The target is a low molecular weight protein arginine phosphatase from Bacillales.

Target sequence: MKRVLFVCTGNTCRSPMAEAILTHMAKQKQFPLQVRSAGIYAVPGDNISPQAKEVLSTEGIQTDHCAQRLSEELLEWADVILTMTKQHKNAVLLESPTLNKKVYTLTEYITDDAFDIMDPYGSSVEVYRRCAEEIYQHLETLMEKWSKE

Starting binder sequence: QELVELFLEIFRDYFEGRGKRPSDEVMREFAEELARRVIAAAERSQPTSLREKYKIFDRIRAEVLEEFRERLQ

This is the structural model for those sequences.
């Protein structure tokens, strides 16, 4: 069973949406995954942003996620660490350089192109929805990649 | 420079929950000051664990937020 850790900065927007969406996909496809998320500079216990929660809810995905910090335990637990941006990847590797074989941006991992996933903070629910749709598409590619392994 | 961009994300997230949104210029000043102080403190104390690094970060974030409090209204 593969253990996947998504990472962004605060663990209130992008990485919780990625966690919730992939968990939902894996359950529907009966694909055995353990999925978690964390923030490099999260404030432990912060709620998922209301806009992110709303977007997930309209897709039938419920979450009571609370922000958690990146920790040595989480880094060791993960089989693969998928960051939302290159800056997140660099920050993780700065803290633990020996992890270079399991830390990637999400887009770099699934394609040859390493596009950053935009921070929707401060925007309308519609911008959060577009961010979630982008993440969803990348996670579909990820699931297809792993189904062939 | 990359550290400043990460701290900008932190400040945006922080203010979402407080119903205030400082100007982009004020948020950048926050991020730059936080980065400067975190780097200086890390050079001074040479932390060896994430727990120690987070203690430095938490202390400095609280100090910078307090010093900028009036500009964040």
């Amino acid at each position: 069973m593969k253990r996947v850790l998504f990472v962004c900065t605060g663990n209130t927007c992008r990485s919780p949406m990625a966690e919730a969406i992939l968990t939902h996909m894996a359950k529907q496809k009966q694909f055995p995954l353990q999925v978690r998320s964390a923030g490099i500079y999260a404030v432990p216990g912060d709620n998922i942003s209301p806009q992110a929660k709303e977007v997930l809810s309209t897709e039938g995905i419920q979450t009571d996620h609370c922000a958690q910090r990146l920790s040595e335990e989480l880094l060791e637990w993960a089989d693969v660490i998928l960051t939302m941006t290159k800056q997140h990847k660099n920050a993780v590797l700065l803290e633990s350089p020996t992890l270079n074989k399991k830390v990637y941006t999400l887009t770099e991992y699934i394609t040859d192109d390493a596009f950053d996933i935009m921070d929707p903070y401060g925007s309308s629910v519609e911008v959060y929805r577009r961010c979630a749709e982008e993440i969803y598409q990348h996670l579909e590619t990820l699931m297809e990649k792993w189904s062939k392994e | 420079q990359e550290l400043v961009e990460l701290f900008l994300e932190i400040f945006r997230d922080y203010f979402e929950g407080r119903g205030k949104r400082p100007s982009d210029e004020v948020m950048r000043e926050f991020a730059e000051e936080l980065a400067r102080r975190v780097i200086a403190a890390a050079e001074r104390s040479q932390p060896t664990s994430l727990r120690e690094k987070y203690k430095i970060f938490d202390r400095i974030r609280a100090e910078v937020l307090e010093e900028f409090r009036e500009r964040l209204q």

All structures and binding effects described here were predicted by computer, not measured.

The first candidate, E2A/F15L/K20M, underperformed the starting binder in silico. Binder E2, on the first helix, had hydrogen-bonded to target N90, which alanine's side chain cannot do. F15 had only grazed target Y121, and K20 had no lasting contact. The model could not place this candidate reliably, so the cause remained uncertain.

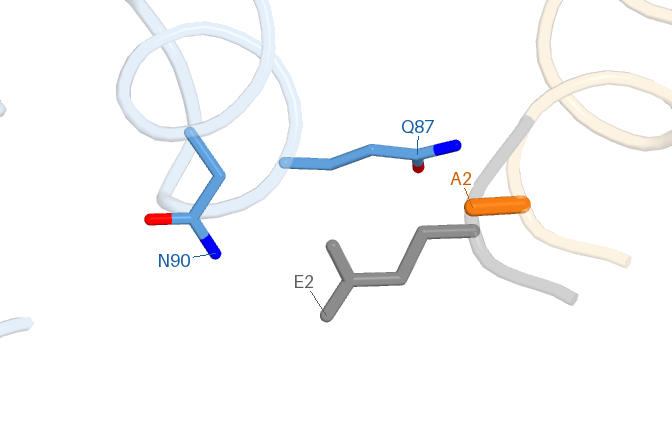
E2A near target Q87 and N90, with the old side chain in gray, the new one in orange and target residues in blue. Each close-up shows one of several predicted models, with close polar atoms joined by dashes; some don't hold up in repeat predictions, and the text doesn't count them.

With E2R/I10E/Y54L, predicted affinity decreased sharply, and no credible complex emerged. Y54, on the binder's third helix, had rested against target I40, Y41 and R69 and hydrogen-bonded to the backbone of I40 and L70. Leucine lacks both its ring and its hydroxyl. I10E also put a charge where isoleucine had met target T9 and Y41, so either edit could have hurt.

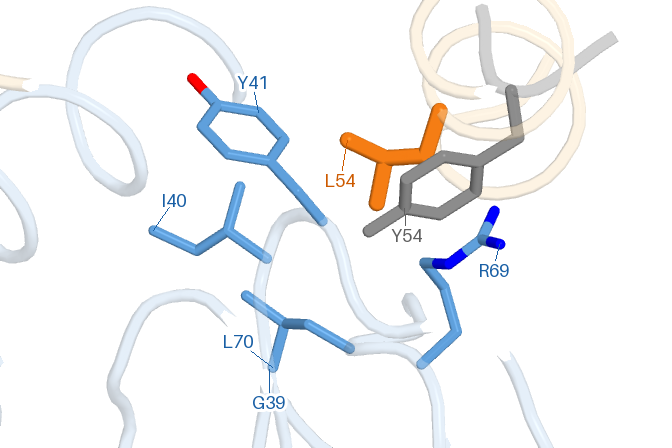
Y54L with target G39, I40, Y41, R69 and L70.

E9F/I10V was less likely to bind, by the model, and its placement was uncertain. Binder E9 had formed hydrogen bonds with target T9 and H88 and a salt bridge with R14. Phenylalanine can supply none of these, making it a likelier culprit than the modest trim at position 10.

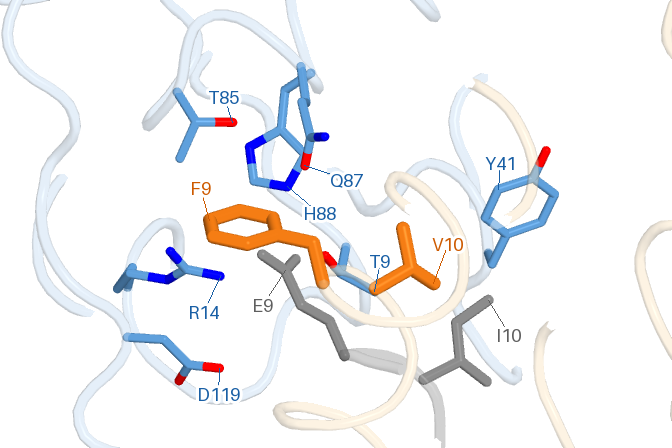
E9F/I10V with target T9, R14, Y41, Q87, H88 and D119.

G17V/F57Y was predicted to boost binding. Valine gave the binder's first helix a contact with target T12 that glycine had lacked, while Y57 leaned on target Y41 as phenylalanine had. The added nonpolar contact may explain the gain, though the edits were not tested separately. This candidate became the current lead.

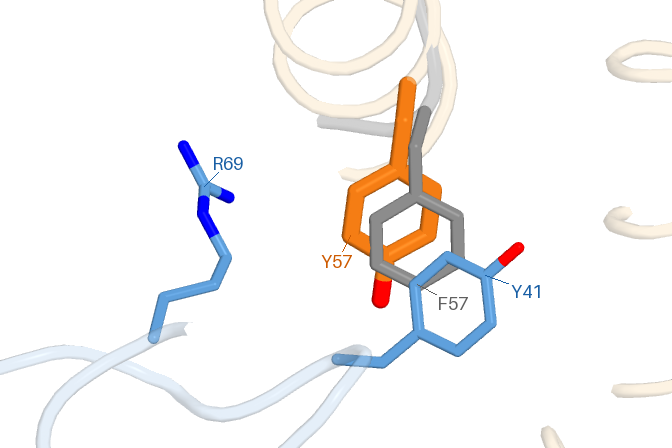
F57Y beside target Y41 and R69.

E5Y/R51K/D58S was expected to be a weaker binder than the current lead. Tyrosine settled against target Q87, which E5 had only brushed, and binder Y54 and Y57 found new hydrogen bonds to the target backbone. However, S58 gave up the salt bridge to target R69, and Y54 lost its bond to target I40. Those losses may have outweighed the additions.

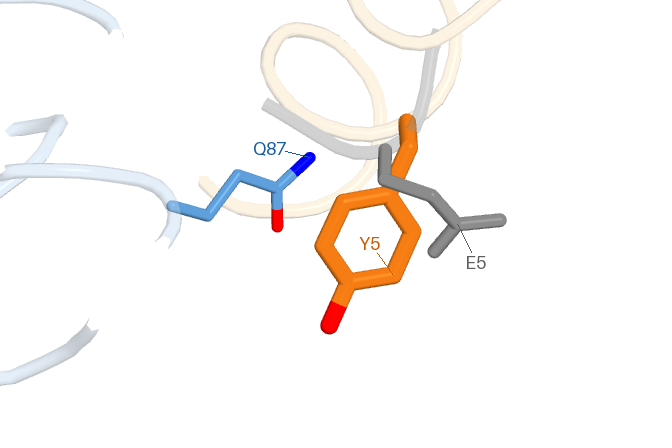
E5Y next to target Q87.

V17E/L50F underperformed badly in silico, with no dependable binding arrangement. Binder V17 had lain against target T12, and L50, on the third helix, against target S71 and E95. A charge at the first site or a bulky ring at the second could have spoiled the fit.

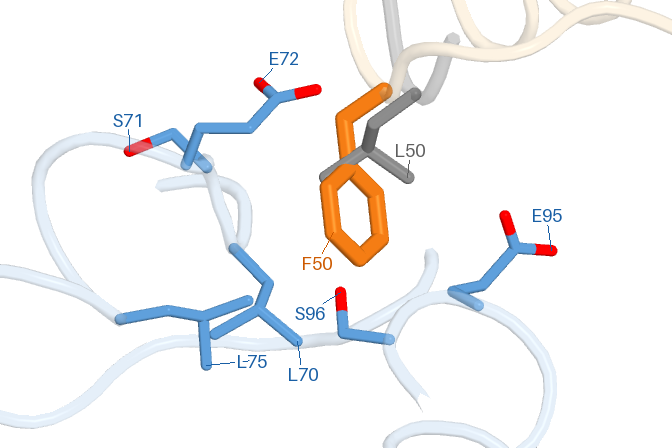
L50F among target L70, S71, E72, L75, E95 and S96.

Predicted affinity also fell steeply for E5H/L50Y/K53H, which the model could not position with confidence. Binder K53 had formed a salt bridge with target E95, and histidine, shorter and mostly neutral, is a poor substitute. Position 50 again received a ring, suggesting limited room there without proving it.

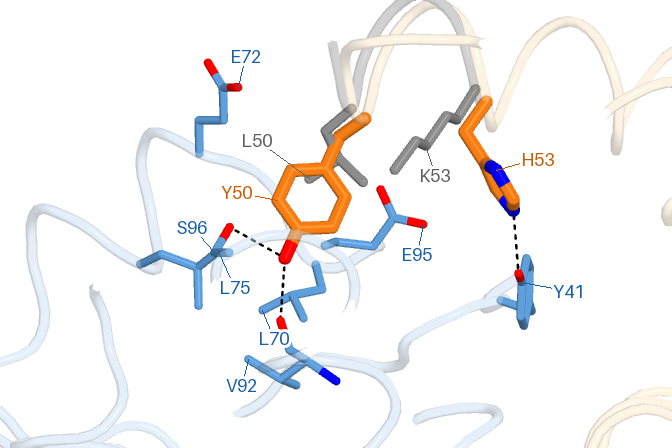
L50Y/K53H near target Y41, L70, E72 and E95.

I10A was far more likely to bind, by the model. Isoleucine had pressed against target T9, G10 and Y41, whereas alanine only skimmed T9 and Y41. Less contact was better here, perhaps because the branched side chain had crowded the target's loops, and alanine also suits a helix well. I10A joined the current lead.

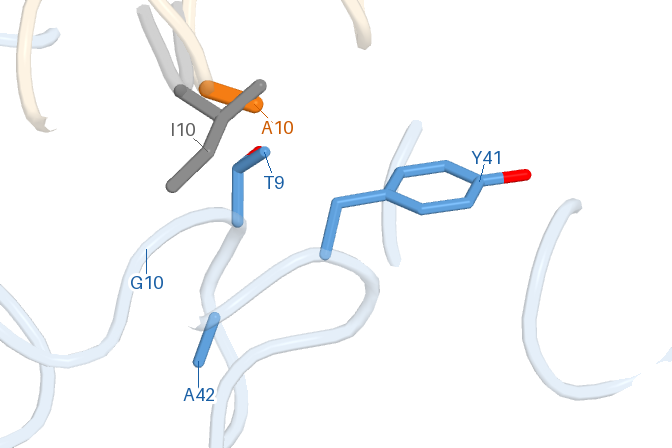
I10A facing target T9, G10, Y41 and A42.

E9W/Y54K was predicted to diminish binding greatly, and no trustworthy complex was found. Tryptophan could not reproduce binder E9's salt bridge to target R14. Lysine replaced the ring of binder Y54 with a positive charge near target R69. Both are plausible causes.

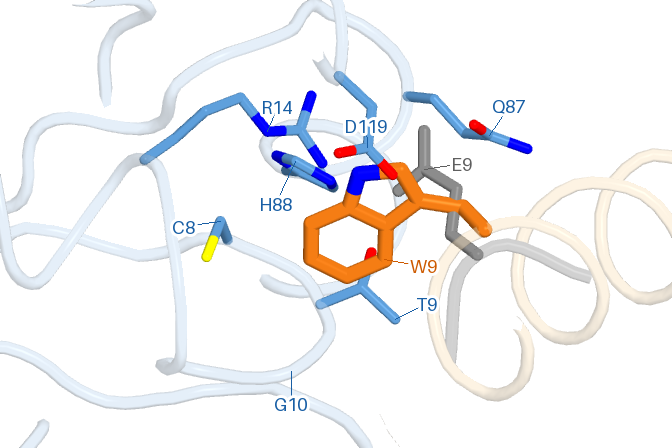
E9W laid onto the earlier design's pose, near target T9, R14, H88 and D119.

Q1N/D13E/V26I outperformed the current lead in silico. Binder D13 had sat near the like-charged target D119. The longer glutamate still did, but it also hydrogen-bonded to the backbone of target G10 and T12 and to the T12 side chain. Positions 1 and 26 stayed clear of the target, so D13E was the likeliest contributor. All three edits were carried forward.

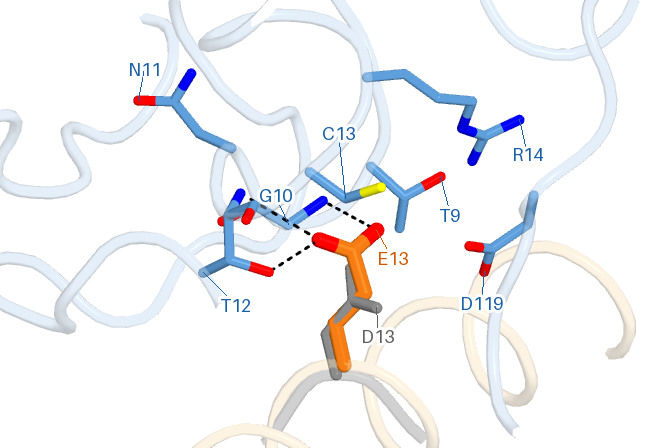
D13E beside target G10, N11, T12, R14 and D119.

For L6I/E16Y/R51K, predicted affinity decreased. Binder I6 kept leucine's contact with target Y41 and added Q87. Y16 still reached target Q51 and Y121 but lost glutamate's hydrogen bond to Y128, and binder E13 lost its bonds to the target backbone. The extra packing apparently did not repay these polar losses.

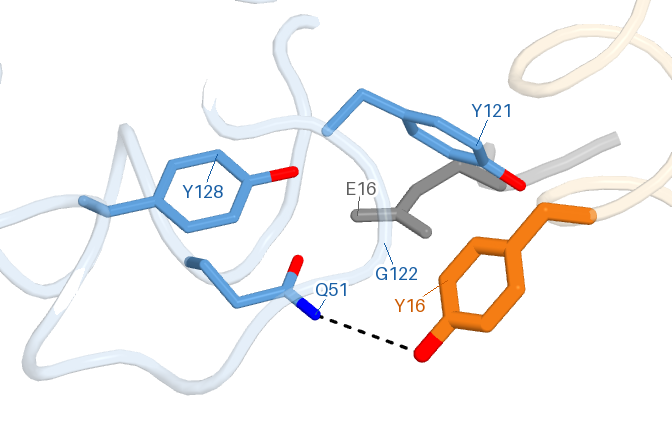
E16Y with target Q51, Y121, G122 and Y128.

E13A/K20R/M27A was expected to be a stronger binder. Alanine surrendered E13's hydrogen bonds and only lightly touched target G10 and T12, but it removed the negative charge near target D119. R20 and A27 made no lasting contact. Elsewhere, binder V17 gained contact with target D46, R21 with target Y121, and Y54 with the backbone of target L70. Reduced repulsion or a better overall fit may have helped, and the three edits entered the current lead together.

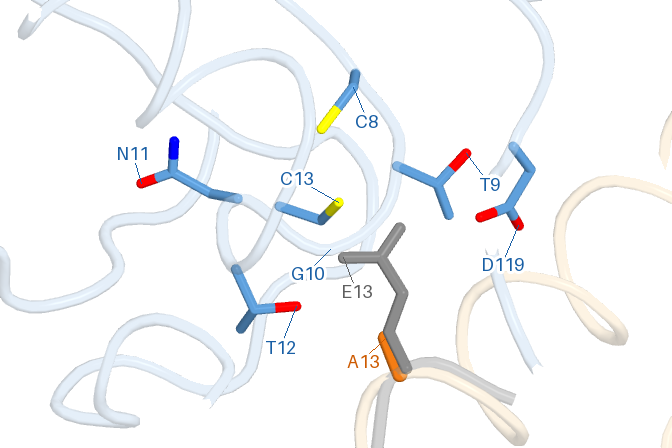
E13A near target T9, G10, T12 and D119.

D58S on its own made binding much less likely, by the model, and left the binder without a reliable placement. Aspartate had paired with target R69, and neutral serine cannot form that salt bridge. This isolated result suggested the pair was important, and that D58S had contributed to the milder decline of E5Y/R51K/D58S.

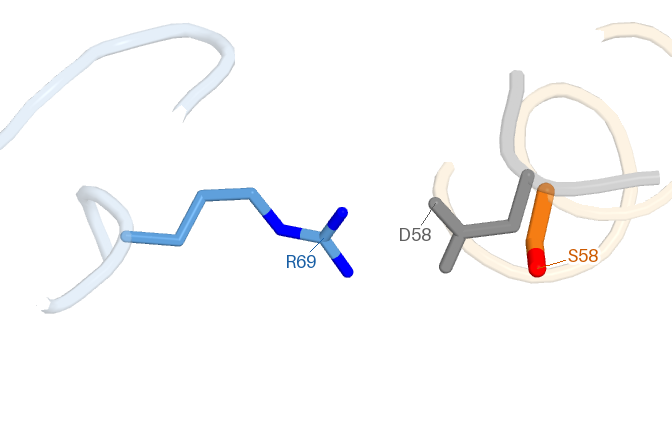
D58S laid onto the earlier design's pose, opposite target R69.

A10H/R12Y/A13S fell far short of the current lead in silico, yielding no convincing complex. Histidine returned bulk to position 10, where shrinking the side chain had helped, so crowding against target T9 and Y41 was a plausible cause. The candidate also replaced binder R12, which had lain against target Y121, and put a hydroxyl at position 13, near target G10 and T12.

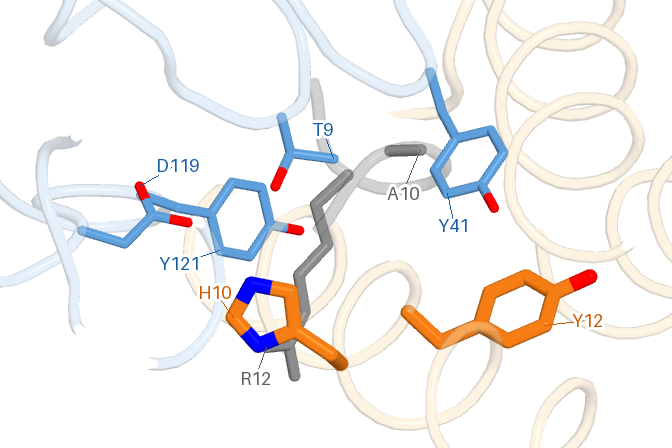
A10H/R12Y laid onto the earlier design's pose, with target T9, Y41, D119 and Y121.

A large drop in predicted affinity followed E9H/Y54D/D58Q, and the model settled on no clear arrangement. These edits removed the binder acids that had paired with target R14 and R69, along with the tyrosine that had rested on target I40 and Y41. Their separate costs could not be told apart.

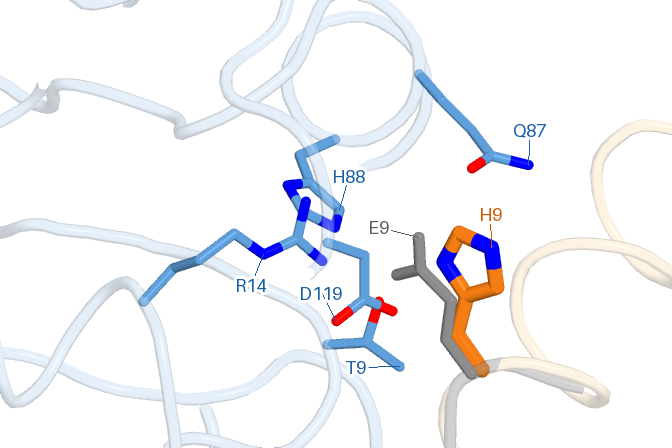
E9H near target T9, R14, Q87, H88 and D119.

E2T left predicted affinity essentially unchanged, and the current lead kept E2. Glutamate had hydrogen-bonded to target N90 and, through the binder backbone, to target Q87, while threonine merely brushed Q87. These bonds near the start of the helix therefore seemed dispensable.

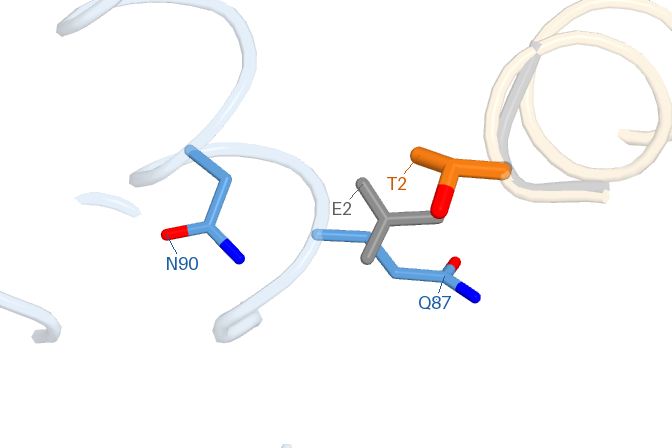
E2T beside target Q87 and N90.

E2I/E9Q/R12P was expected to be a much weaker binder. I2 traded hydrogen bonds for packing on target N90 and A91. Q9 kept the hydrogen bonds to target T9 and H88 but lost the salt bridge to R14, suggesting that the charge mattered. P12 still touched target Y121, yet proline tends to disrupt helices and could also explain the decline.

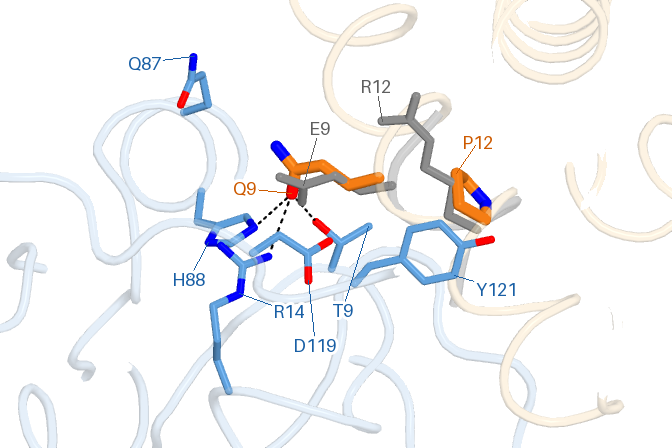
E9Q/R12P with target T9, R14, Q87, H88, D119 and Y121.

The best design overall was the one produced by E13A/K20R/M27A. Relative to the start it carried Q1N/I10A/D13A/G17V/K20R/V26I/M27A/F57Y, and it was predicted to bind far more strongly, with a confidently modelled interface.

Final binder sequence: NELVELFLEAFRAYFEVRGRRPSDEIAREFAEELARRVIAAAERSQPTSLREKYKIYDRIRAEVLEEFRERLQ

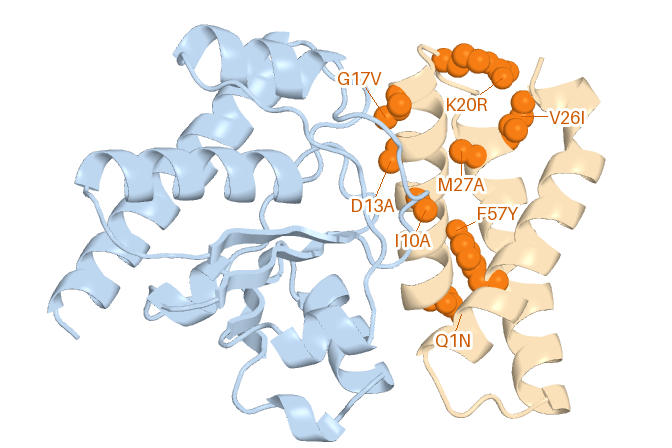
The whole final complex, with the target in pale blue, the binder in pale orange and side chains that differ from the start as orange spheres.

For this target, the predictions favor a binder whose first and third helices carry the interface, with charges matched to their partners. An acid at binder position 58, facing target R69, has the most direct support. Glutamate at 9, for target R14, T9 and H88, and lysine at 53, for target E95, also look worth keeping, although they were only changed alongside other residues.

The favored packing surrounds target Y41 with binder L3, L6, F7, Y54 and Y57, and the tyrosine at 54 also bonds to the target backbone. Leucine suits binder position 50, near target S71, E72 and E95, and valine suits 17, against target T12 and D46. Binder R12, E16 and R21 cover target Y121, with E16 also reaching Y128.

Beside the target loop from T9 to T12, the predictions favor small side chains: alanine at binder position 10 most clearly, and probably at 13. Position 2 appears more forgiving. They argue against removing the paired charges or Y54 and, more tentatively, against bulk at 10, rings at 50, an acid close to target D119 at 13, and proline within the first helix.